A phenylalanine in a loop, flanked by other nonpolar residues and close to a helix rich in positive charge, marks this site on the terminal repeat-encoded protein from unclassified Twortvirinae. The binder is a 66-residue minibinder. None of its versions has been made or assayed; all structures and effects on binding are computed.

Target sequence: MISRKDLFNRVDNSINNLTEEEIKHGEKILKKLDKRVKEVAYRGGDLVHFPFFIRPTLGTVKYVVDRLENLGYDVQVHDGDAGYYINIYLNKG

Starting binder: QSLYEAAVYYYYKLQRSGGLPSSLKELARRVYRLMLREYGDVFDDDDDEDFEEFFIFFKRVIKKLQ

The predicted pose of the binder on its target:
Amino acid sequence: MISRKDLFNRVDNSINNLTEEEIKHGEKILKKLDKRVKEVAYRGGDLVHFPFFIRPTLGTVKYVVDRLENLGYDVQVHDGDAGYYINIYLNKG
Amino acid sequence: QSLYEAAVYYYYKLQRSGGLPSSLKELARRVYRLMLREYGDVFDDDDDEDFEEFFIFFKRVIKKLQ
């Protein structure tokens, strides 16, 4: 029987160990986000709102958020009664 | 407004117009298309994979209304 401590360690490790499927899913989301960021910026908007019908895996979301933050974007993930969504804030500078 | 509230809104809008299809999947397809037209910056992808995710979501919406 796995100990409670080892179970929590496995959960932490799974968040840090991305599967090929999660990377592929994250890249698809990033492609959609790229299109939306360009469209919103072209219109002079400052918020990209990207909701999900089905909650992605934590690994997929981590991949997407890490990539966006490394590119310098201000990103917020929301998970609650209003649904699961990513907001990207496009600051004017 | 959440995706749930939008789906419920368009479901009842279709019901009130008297045009509900006989199959749940066709109903979901009609709601999905209405949501995409109204929320163009949310989902505008014609990918069948996106609709299949919506269909799973929509079944949950209908279950919640019971």
């Amino acid at each position: 029987m796995i100990s409670r401590k080892d179970l929590f360690n496995r959960v932490d490790n799974s968040i840090n160990n991305l599967t090929e499927e999660e990377i592929k899913h994250g890249e698809k989301i990033l492609k959609k986000l790229d299109k939306r960021v360009k469209e919103v910026a072209y219109r002079g908007g400052d918020l990209v709102h990207f909701p999900f019908f089905i909650r992605p895996t934590l690994g997929t979301v981590k991949y997407v958020v890490d990539r966006l933050e490394n590119l310098g974007y201000d990103v917020q993930v929301h998970d609650g009664d209003a649904g699961y969504y990513i907001n990207i804030y496009l600051n004017k500078g | 407004q959440s995706l749930y509230e939008a789906a419920v809104y368009y479901y009842y809008k279709l019901q009130r117009s008297g045009g509900l299809p006989s199959s749940l999947k066709e109903l979901a397809r009609r709601v999905y298309r209405l949501m995409l037209r109204e929320y163009g910056d949310v989902f505008d992808d014609d990918d069948d994979e996106d609709f299949e995710e919506f269909f799973i979501f929509f079944k949950r919406v209908i279950k919640k209304l019971q």

That phenylalanine, target Phe53, initially meets binder Leu3, Tyr32, Phe43, Phe54 and Phe57. Binder Asp47, Glu49 and Asp50 form salt bridges with target Lys28 or Lys32. Each mutant is built on the running best and compared with it, and only improvements are carried forward. Residues below belong to the binder unless marked as the target's.

## Mutant 1

Assuming the binder acquires Met35→Leu, the complex is predicted to be about as stable as before. In helix 2, methionine only grazes target Phe53, whereas leucine rests against it. The Asp41 backbone hydrogen bond to target Arg36 disappears, possibly offsetting that gain.

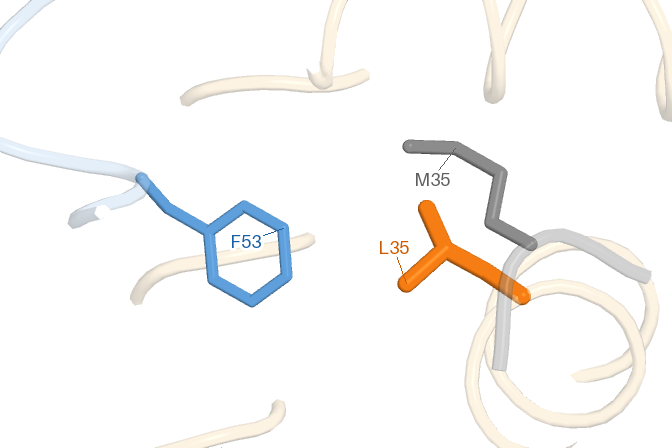
Met35→Leu beside target Phe53, with the old side chain gray, the new one orange and the target blue. Throughout, dashed lines are the polar contacts of just the one model drawn; a bond that most other predictions lack is treated as absent in the text.

## Mutant 2

Once Leu3→Ala/Phe43→Val is introduced, the design becomes a weaker binder in the prediction. Leu3 in helix 1 and Phe43 in a loop both cover target Pro51 and Phe53. The mutant cannot be placed reliably, perhaps because shrinking both leaves too little nonpolar contact.

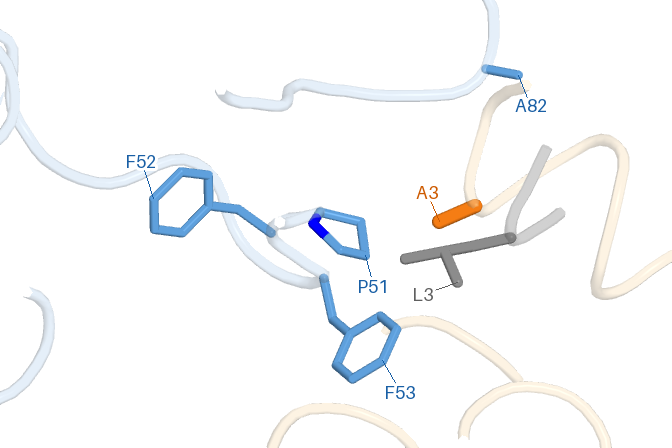
Leu3→Ala with target Pro51, Phe52, Phe53 and Ala82.

## Mutant 3

Introduced into this binder, Leu3→Ile/Tyr32→Phe is roughly neutral for predicted binding. Ile3 still meets target Pro51 and Phe53, and Phe32 reaches the latter without a hydroxyl. Tyr39 gains contact with target Pro51, while Asp41 loses its backbone hydrogen bond.

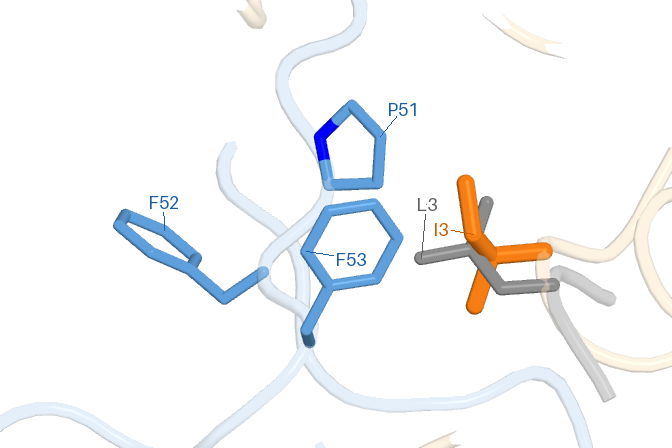
Leu3→Ile with target Pro51, Phe52 and Phe53.

## Mutant 4

Following Phe43→Pro/Arg60→Met, the binder is expected to bind about as strongly as before. Pro43 keeps target Pro51 but exchanges target Phe53 for Phe50. Val42 shifts from target Pro51 to Phe53, plausibly compensating, and Asp41 reaches target His49. Position 60, in helix 3, only brushes target Ile54 either way.

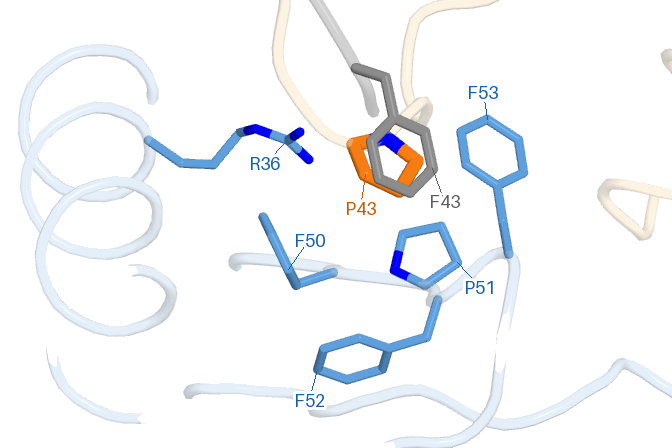
Phe43→Pro with target Phe50, Pro51 and Phe53.

## Mutant 5

Per the model, Phe57→Val greatly impairs recognition of the target. Phe57 in helix 3 lies against target Phe53, and with valine no dependable complex emerges. A short, branched side chain probably cannot replace the ring-to-ring contact, and it also suits a helix less well.

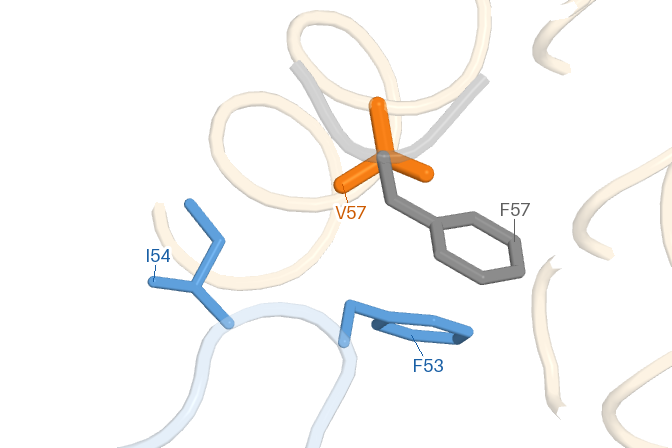
Phe57→Val with target Phe53 and Ile54.

## Mutant 6

With Leu3→Phe/Val42→Ile/Phe43→Leu, the modelled complex stays about as stable. Phe3 adds target Phe52, and Met35 closes on target Phe53. Ile42 spreads onto target Lys32, Arg36 and Phe50, its backbone hydrogen bond moving from target Arg36 to Lys32. Losses may balance this: Leu43 gives up target Pro51, Ser2 leaves target Ala82, and Asp41 loses its hydrogen bond.

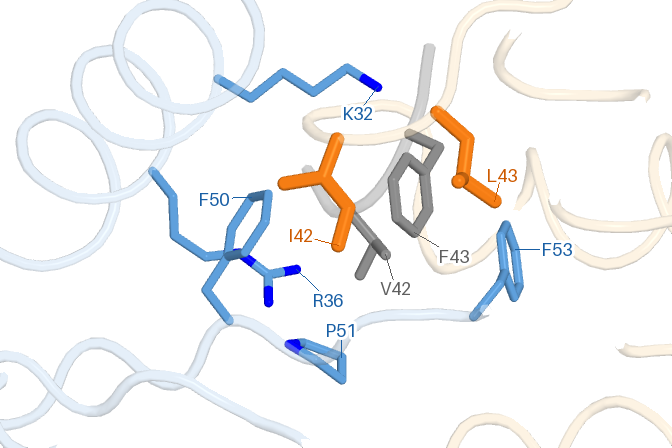
Val42→Ile/Phe43→Leu with target Lys32, Arg36, Phe50, Pro51 and Phe53, the old binder overlaid on the new pose.

## Mutant 7

Once Phe43→Tyr/Phe54→Pro is introduced, the design is predicted to be a far weaker binder. Both original rings touch target Phe53, and the mutant has no clear placement. Proline removes a ring and may distort helix 3, though its effect cannot be separated from that of the added hydroxyl.

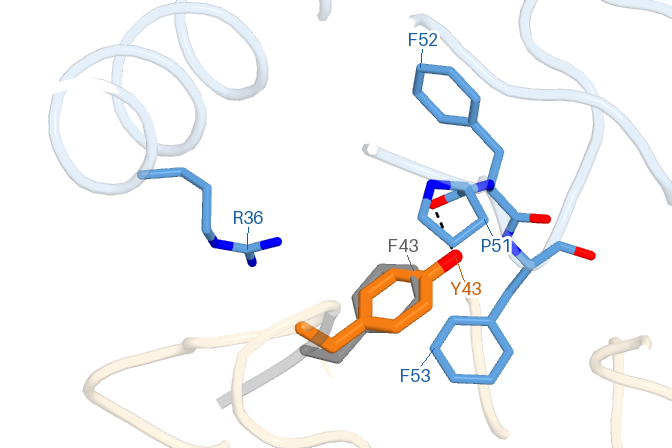
Phe43→Tyr with target Arg36, Pro51, Phe52 and Phe53.

## Mutant 8

In this binder, Gly40→Asp/Val42→Ile/Arg60→Ser is about neutral for computed binding. Ile42 meets target Phe50 in place of target Pro51 and Arg36. Asp41 loses its hydrogen bond and Phe43 leaves target Pro51, suggesting that this loop has several workable arrangements. Positions 40 and 60 make little or no contact before or after.

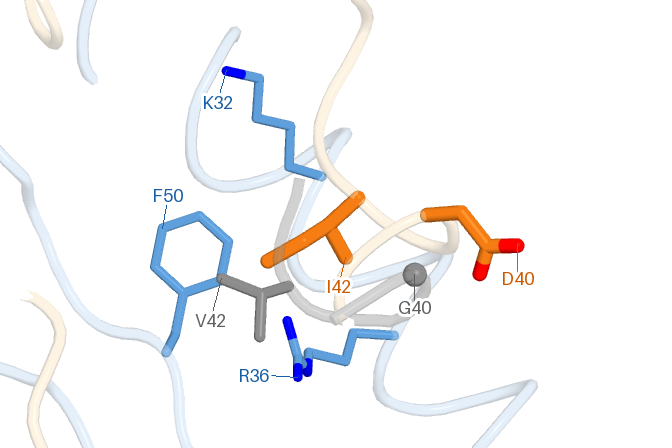
Val42→Ile/Gly40→Asp with target Lys32, Arg36 and Phe50, the old binder overlaid on the new pose.

## Mutant 9

Following Ser2→Leu, the binder is expected to bind more weakly. Ser2, just ahead of helix 1, sits against target Ala82. Leucine may be too bulky there, but the mutant's position is too uncertain for contacts to confirm this.

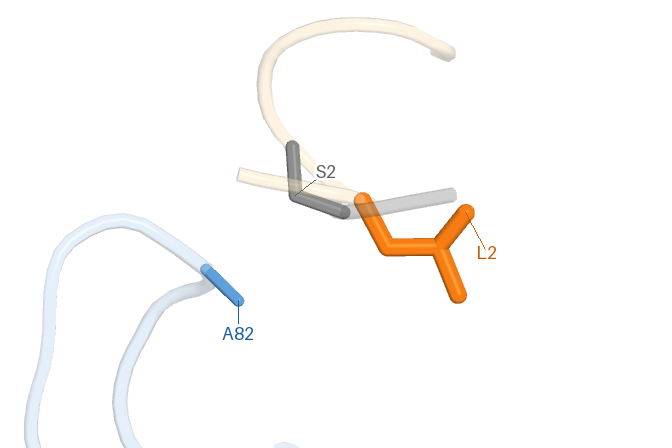
Ser2→Leu with target Ala82.

## Mutant 10

Per the model, Leu3→Arg/Asp41→Asn severely impairs recognition. Leu3 covers target Pro51 and Phe53, and Asp41 has a backbone hydrogen bond to target Arg36; the mutant yields no trustworthy arrangement. Charge against the nonpolar patch is a plausible cause, although neither substitution is tried alone.

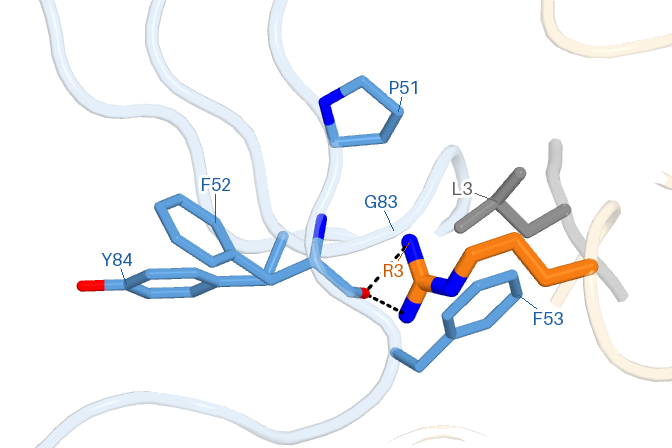
Leu3→Arg with target Pro51, Phe52, Phe53, Gly83 and Tyr84.

## Mutant 11

Assuming the binder acquires Phe43→Leu/Phe57→Met, the complex is predicted to be much less stable. Two rings that meet target Phe53 are removed, and no convincing fit remains. Leu43 is tolerated in mutant 6 and position 57 is sensitive in mutant 5, so suspicion falls on losing Phe57.

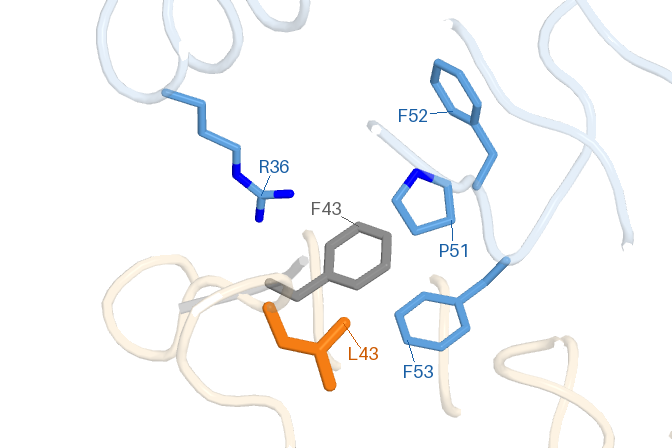
Phe43→Leu with target Arg36, Pro51, Phe52 and Phe53.

## Mutant 12

Once Leu3→Ile/Glu53→Val is introduced, the design is computed to be a weaker binder. Its contacts cannot be assigned. Ile3 preserves the nonpolar contacts in mutant 3, which hints at binder position 53. Glu53 only skims target Phe53 and Ile54, so its charge or its suitability for helix 3 may matter more.

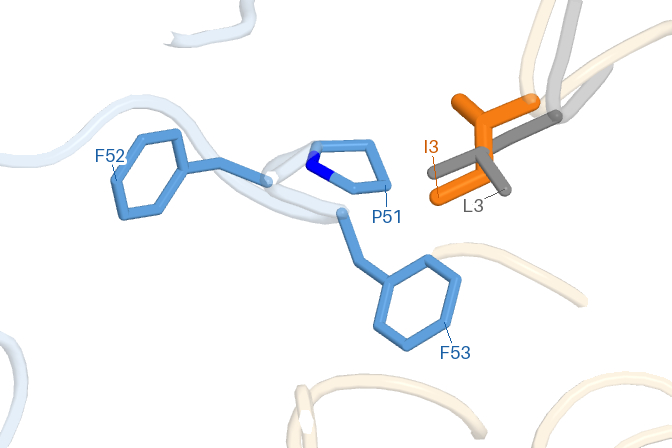
Leu3→Ile beside target Pro51, Phe52 and Phe53.

## Mutant 13

Introduced into this binder, Tyr32→Phe/Gly40→Pro/Glu49→Asp is an improvement for predicted binding, and all three substitutions enter the running best. Phe32 stays against target Phe53, Pro40 brushes target Arg36, and position 49 trades its salt bridge with target Lys28 for a glancing contact.

The clearer gains lie elsewhere: Leu3 meets target Phe52, Met35 target Phe53, and Tyr39 target Pro51, although Asp41 loses its hydrogen bond. Proline may stiffen the loop in a useful shape, but no substitution can be credited individually.

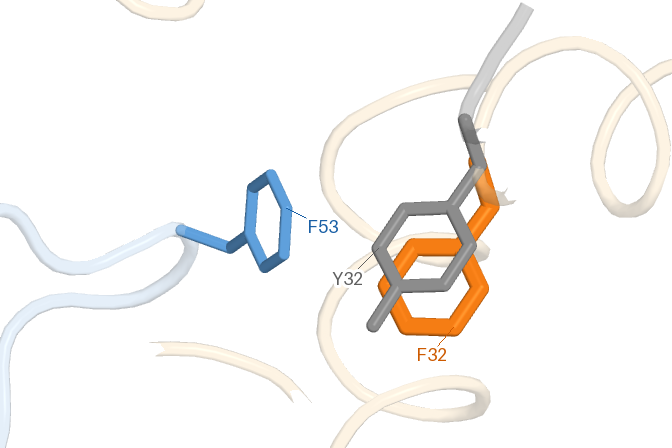
Tyr32→Phe with target Phe53.

## Mutant 14

Following Phe43→Pro/Asp49→Asn, the binder is expected to bind far more weakly. It loses a ring against target Pro51 and Phe53 and a negative charge near target Lys28, and it finds no definite placement. Pro43 is tolerated in mutant 4, so either the charge matters or a loop already holding Pro40 adapts less readily.

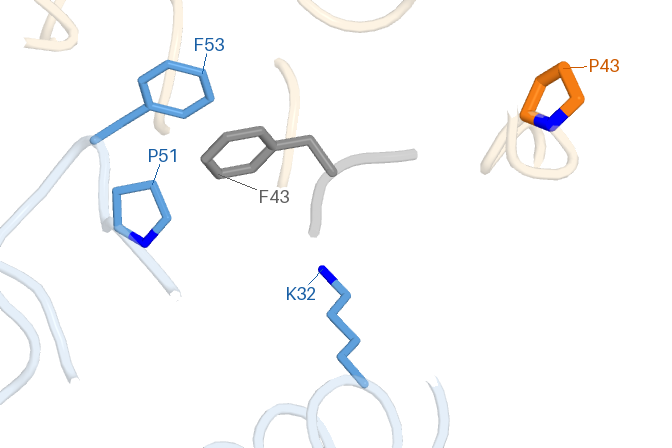
Phe43→Pro with target Lys32, Pro51 and Phe53, the mutant overlaid on the earlier design's pose.

## Mutant 15

Per the model, Asp47→Glu/Asp49→Pro/Arg60→Leu sharply impairs recognition. Beforehand, loop residue Asp47 pairs with target Lys28, while the other two make marginal contacts; afterwards the interface is unresolved. Lengthening one acid and replacing another with proline in helix 3 could disturb the charge pairing, but the causes are not separable.

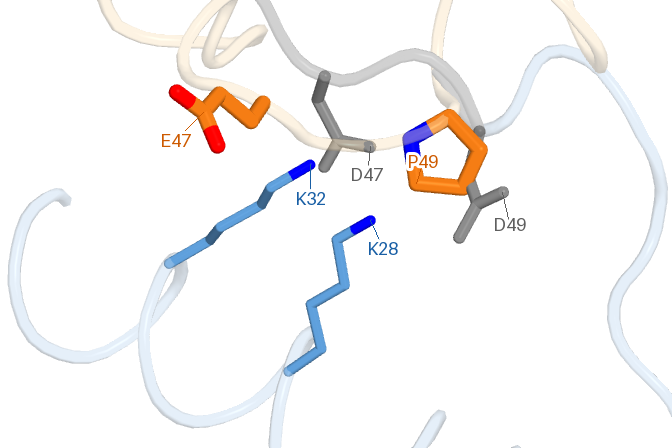
Asp47→Glu/Asp49→Pro with target Lys28 and Lys32, the mutant overlaid on the earlier design's pose.

## Mutant 16

Assuming the binder acquires Asp41→Tyr, the complex is predicted to be more stable, and Tyr41 joins the running best. Asp41 by now lies against target Lys35 and Arg36. Tyrosine keeps both and extends to target Glu39. Its broad ring probably covers the long carbon stems of these side chains better, and it removes a negative charge near the target's glutamate.

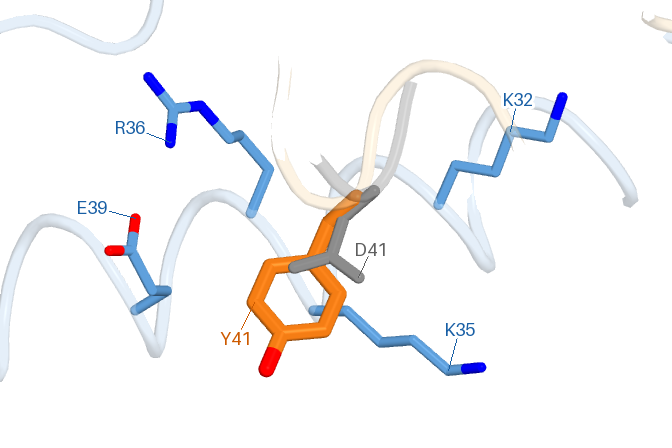
Asp41→Tyr with target Lys32, Lys35, Arg36 and Glu39.

## Mutant 17

Once Asp48→Glu/Glu53→Asp is introduced, the design is modelled as a tighter binder and becomes the running best. Glu53 at this stage contacts target Ile54, and the shorter aspartate meets target Phe53 too, suggesting a closer fit with the charge preserved. Position 48 has no lasting target contact either way, though glutamate could help by favoring helix 3.

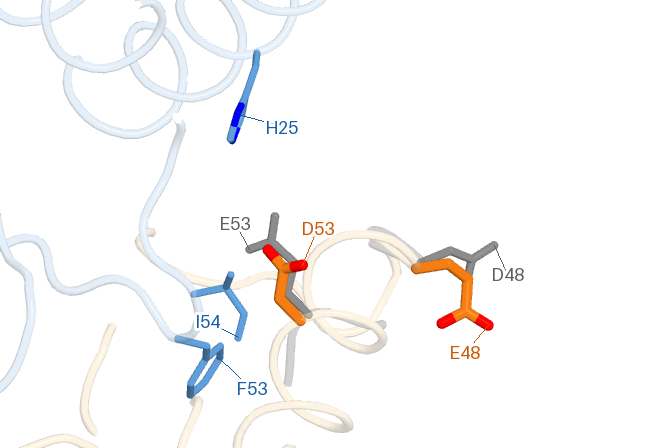
Glu53→Asp/Asp48→Glu with target His25, Phe53 and Ile54.

## Mutant 18

In this binder, Leu3→Met/Met35→Asp is a large setback for predicted binding. Leu3 spans target Pro51, Phe52 and Phe53, and Met35 also meets that last ring. No reliable complex forms in the model. Burying a carboxylate there is probably costly, though flexible Met3 may contribute.

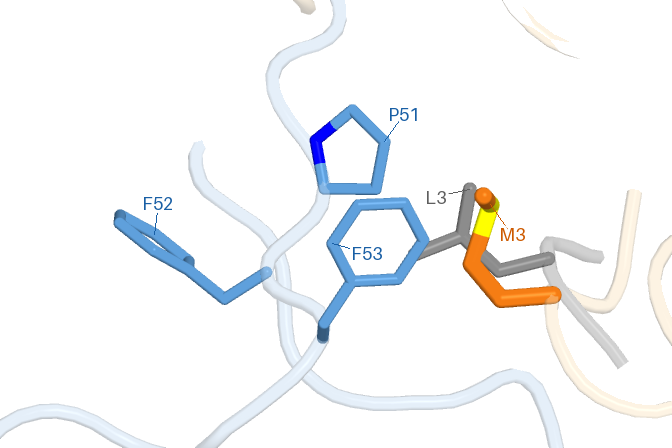
Leu3→Met with target Pro51, Phe52 and Phe53.

## Mutant 19

Following Ser2→Thr/Leu3→Asn/Asp53→Ser, the binder is expected to bind much more weakly. The original residues together contact target Ala82 and target Pro51 through Ile54; where their replacements sit is uncertain. Polar asparagine seems ill suited to the patch that Leu3 covers, but any of the three could contribute.

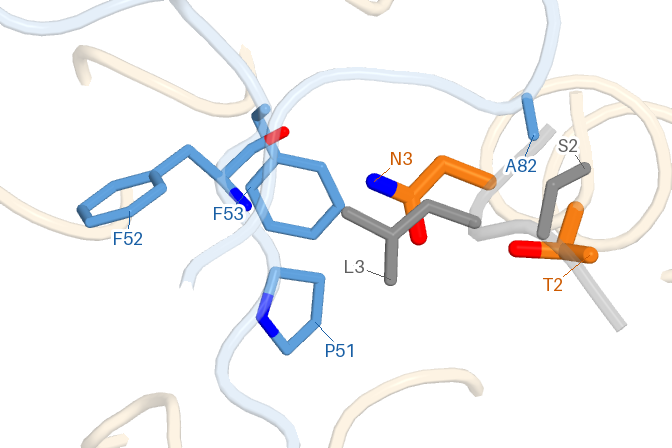
Leu3→Asn/Ser2→Thr with target Pro51, Phe52, Phe53 and Ala82.

## The final design

The overall best is mutant 17, which carries Tyr32→Phe/Gly40→Pro/Asp41→Tyr/Asp48→Glu/Glu49→Asp/Glu53→Asp. Its predicted binding is far better than that of the starting binder, and its interface is modelled with confidence.

Final binder: QSLYEAAVYYYYKLQRSGGLPSSLKELARRVFRLMLREYPYVFDDDDEDDFEDFFIFFKRVIKKLQ

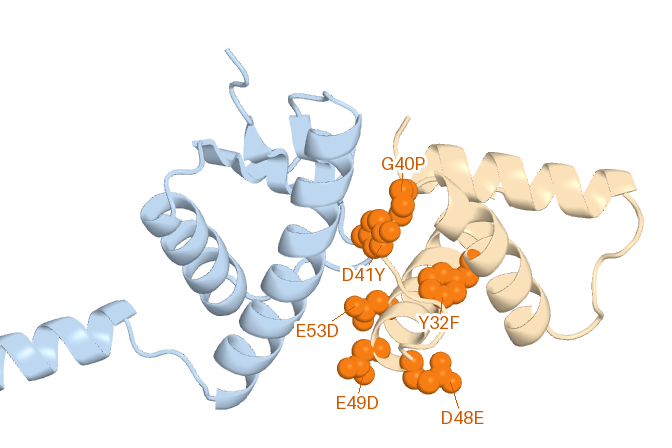
The whole final complex, with the target pale blue, the binder pale orange and side chains that differ from the start as orange spheres.

## What this target wants

The predictions favor a nonpolar enclosure for target Phe53, built from Leu3, Phe32, Met35, Phe43, Phe54 and Phe57. The clearest case is for an aromatic ring at position 57. Position 3 suits a large hydrophobic side chain, while position 43 accepts replacements only in some combinations. Tyr39, Val42 and Ile56 extend the cover to target Pro51, Phe50 and Ile54, respectively.

Around this core, the predictions favor tyrosine at position 41 against the target's helix, and they support keeping the small Ser2. The best design also has Pro40, Glu48 and Asp53, each acquired with other substitutions. Its Asp47, Asp49 and Asp50 all form salt bridges, with target Lys28, Lys32 or both.

The changes to avoid are replacing Phe57 and adding bulk at position 2. On the less direct evidence of combined substitutions, the predictions also disfavor small or polar residues at position 3, an acid at position 35, and proline in helix 3.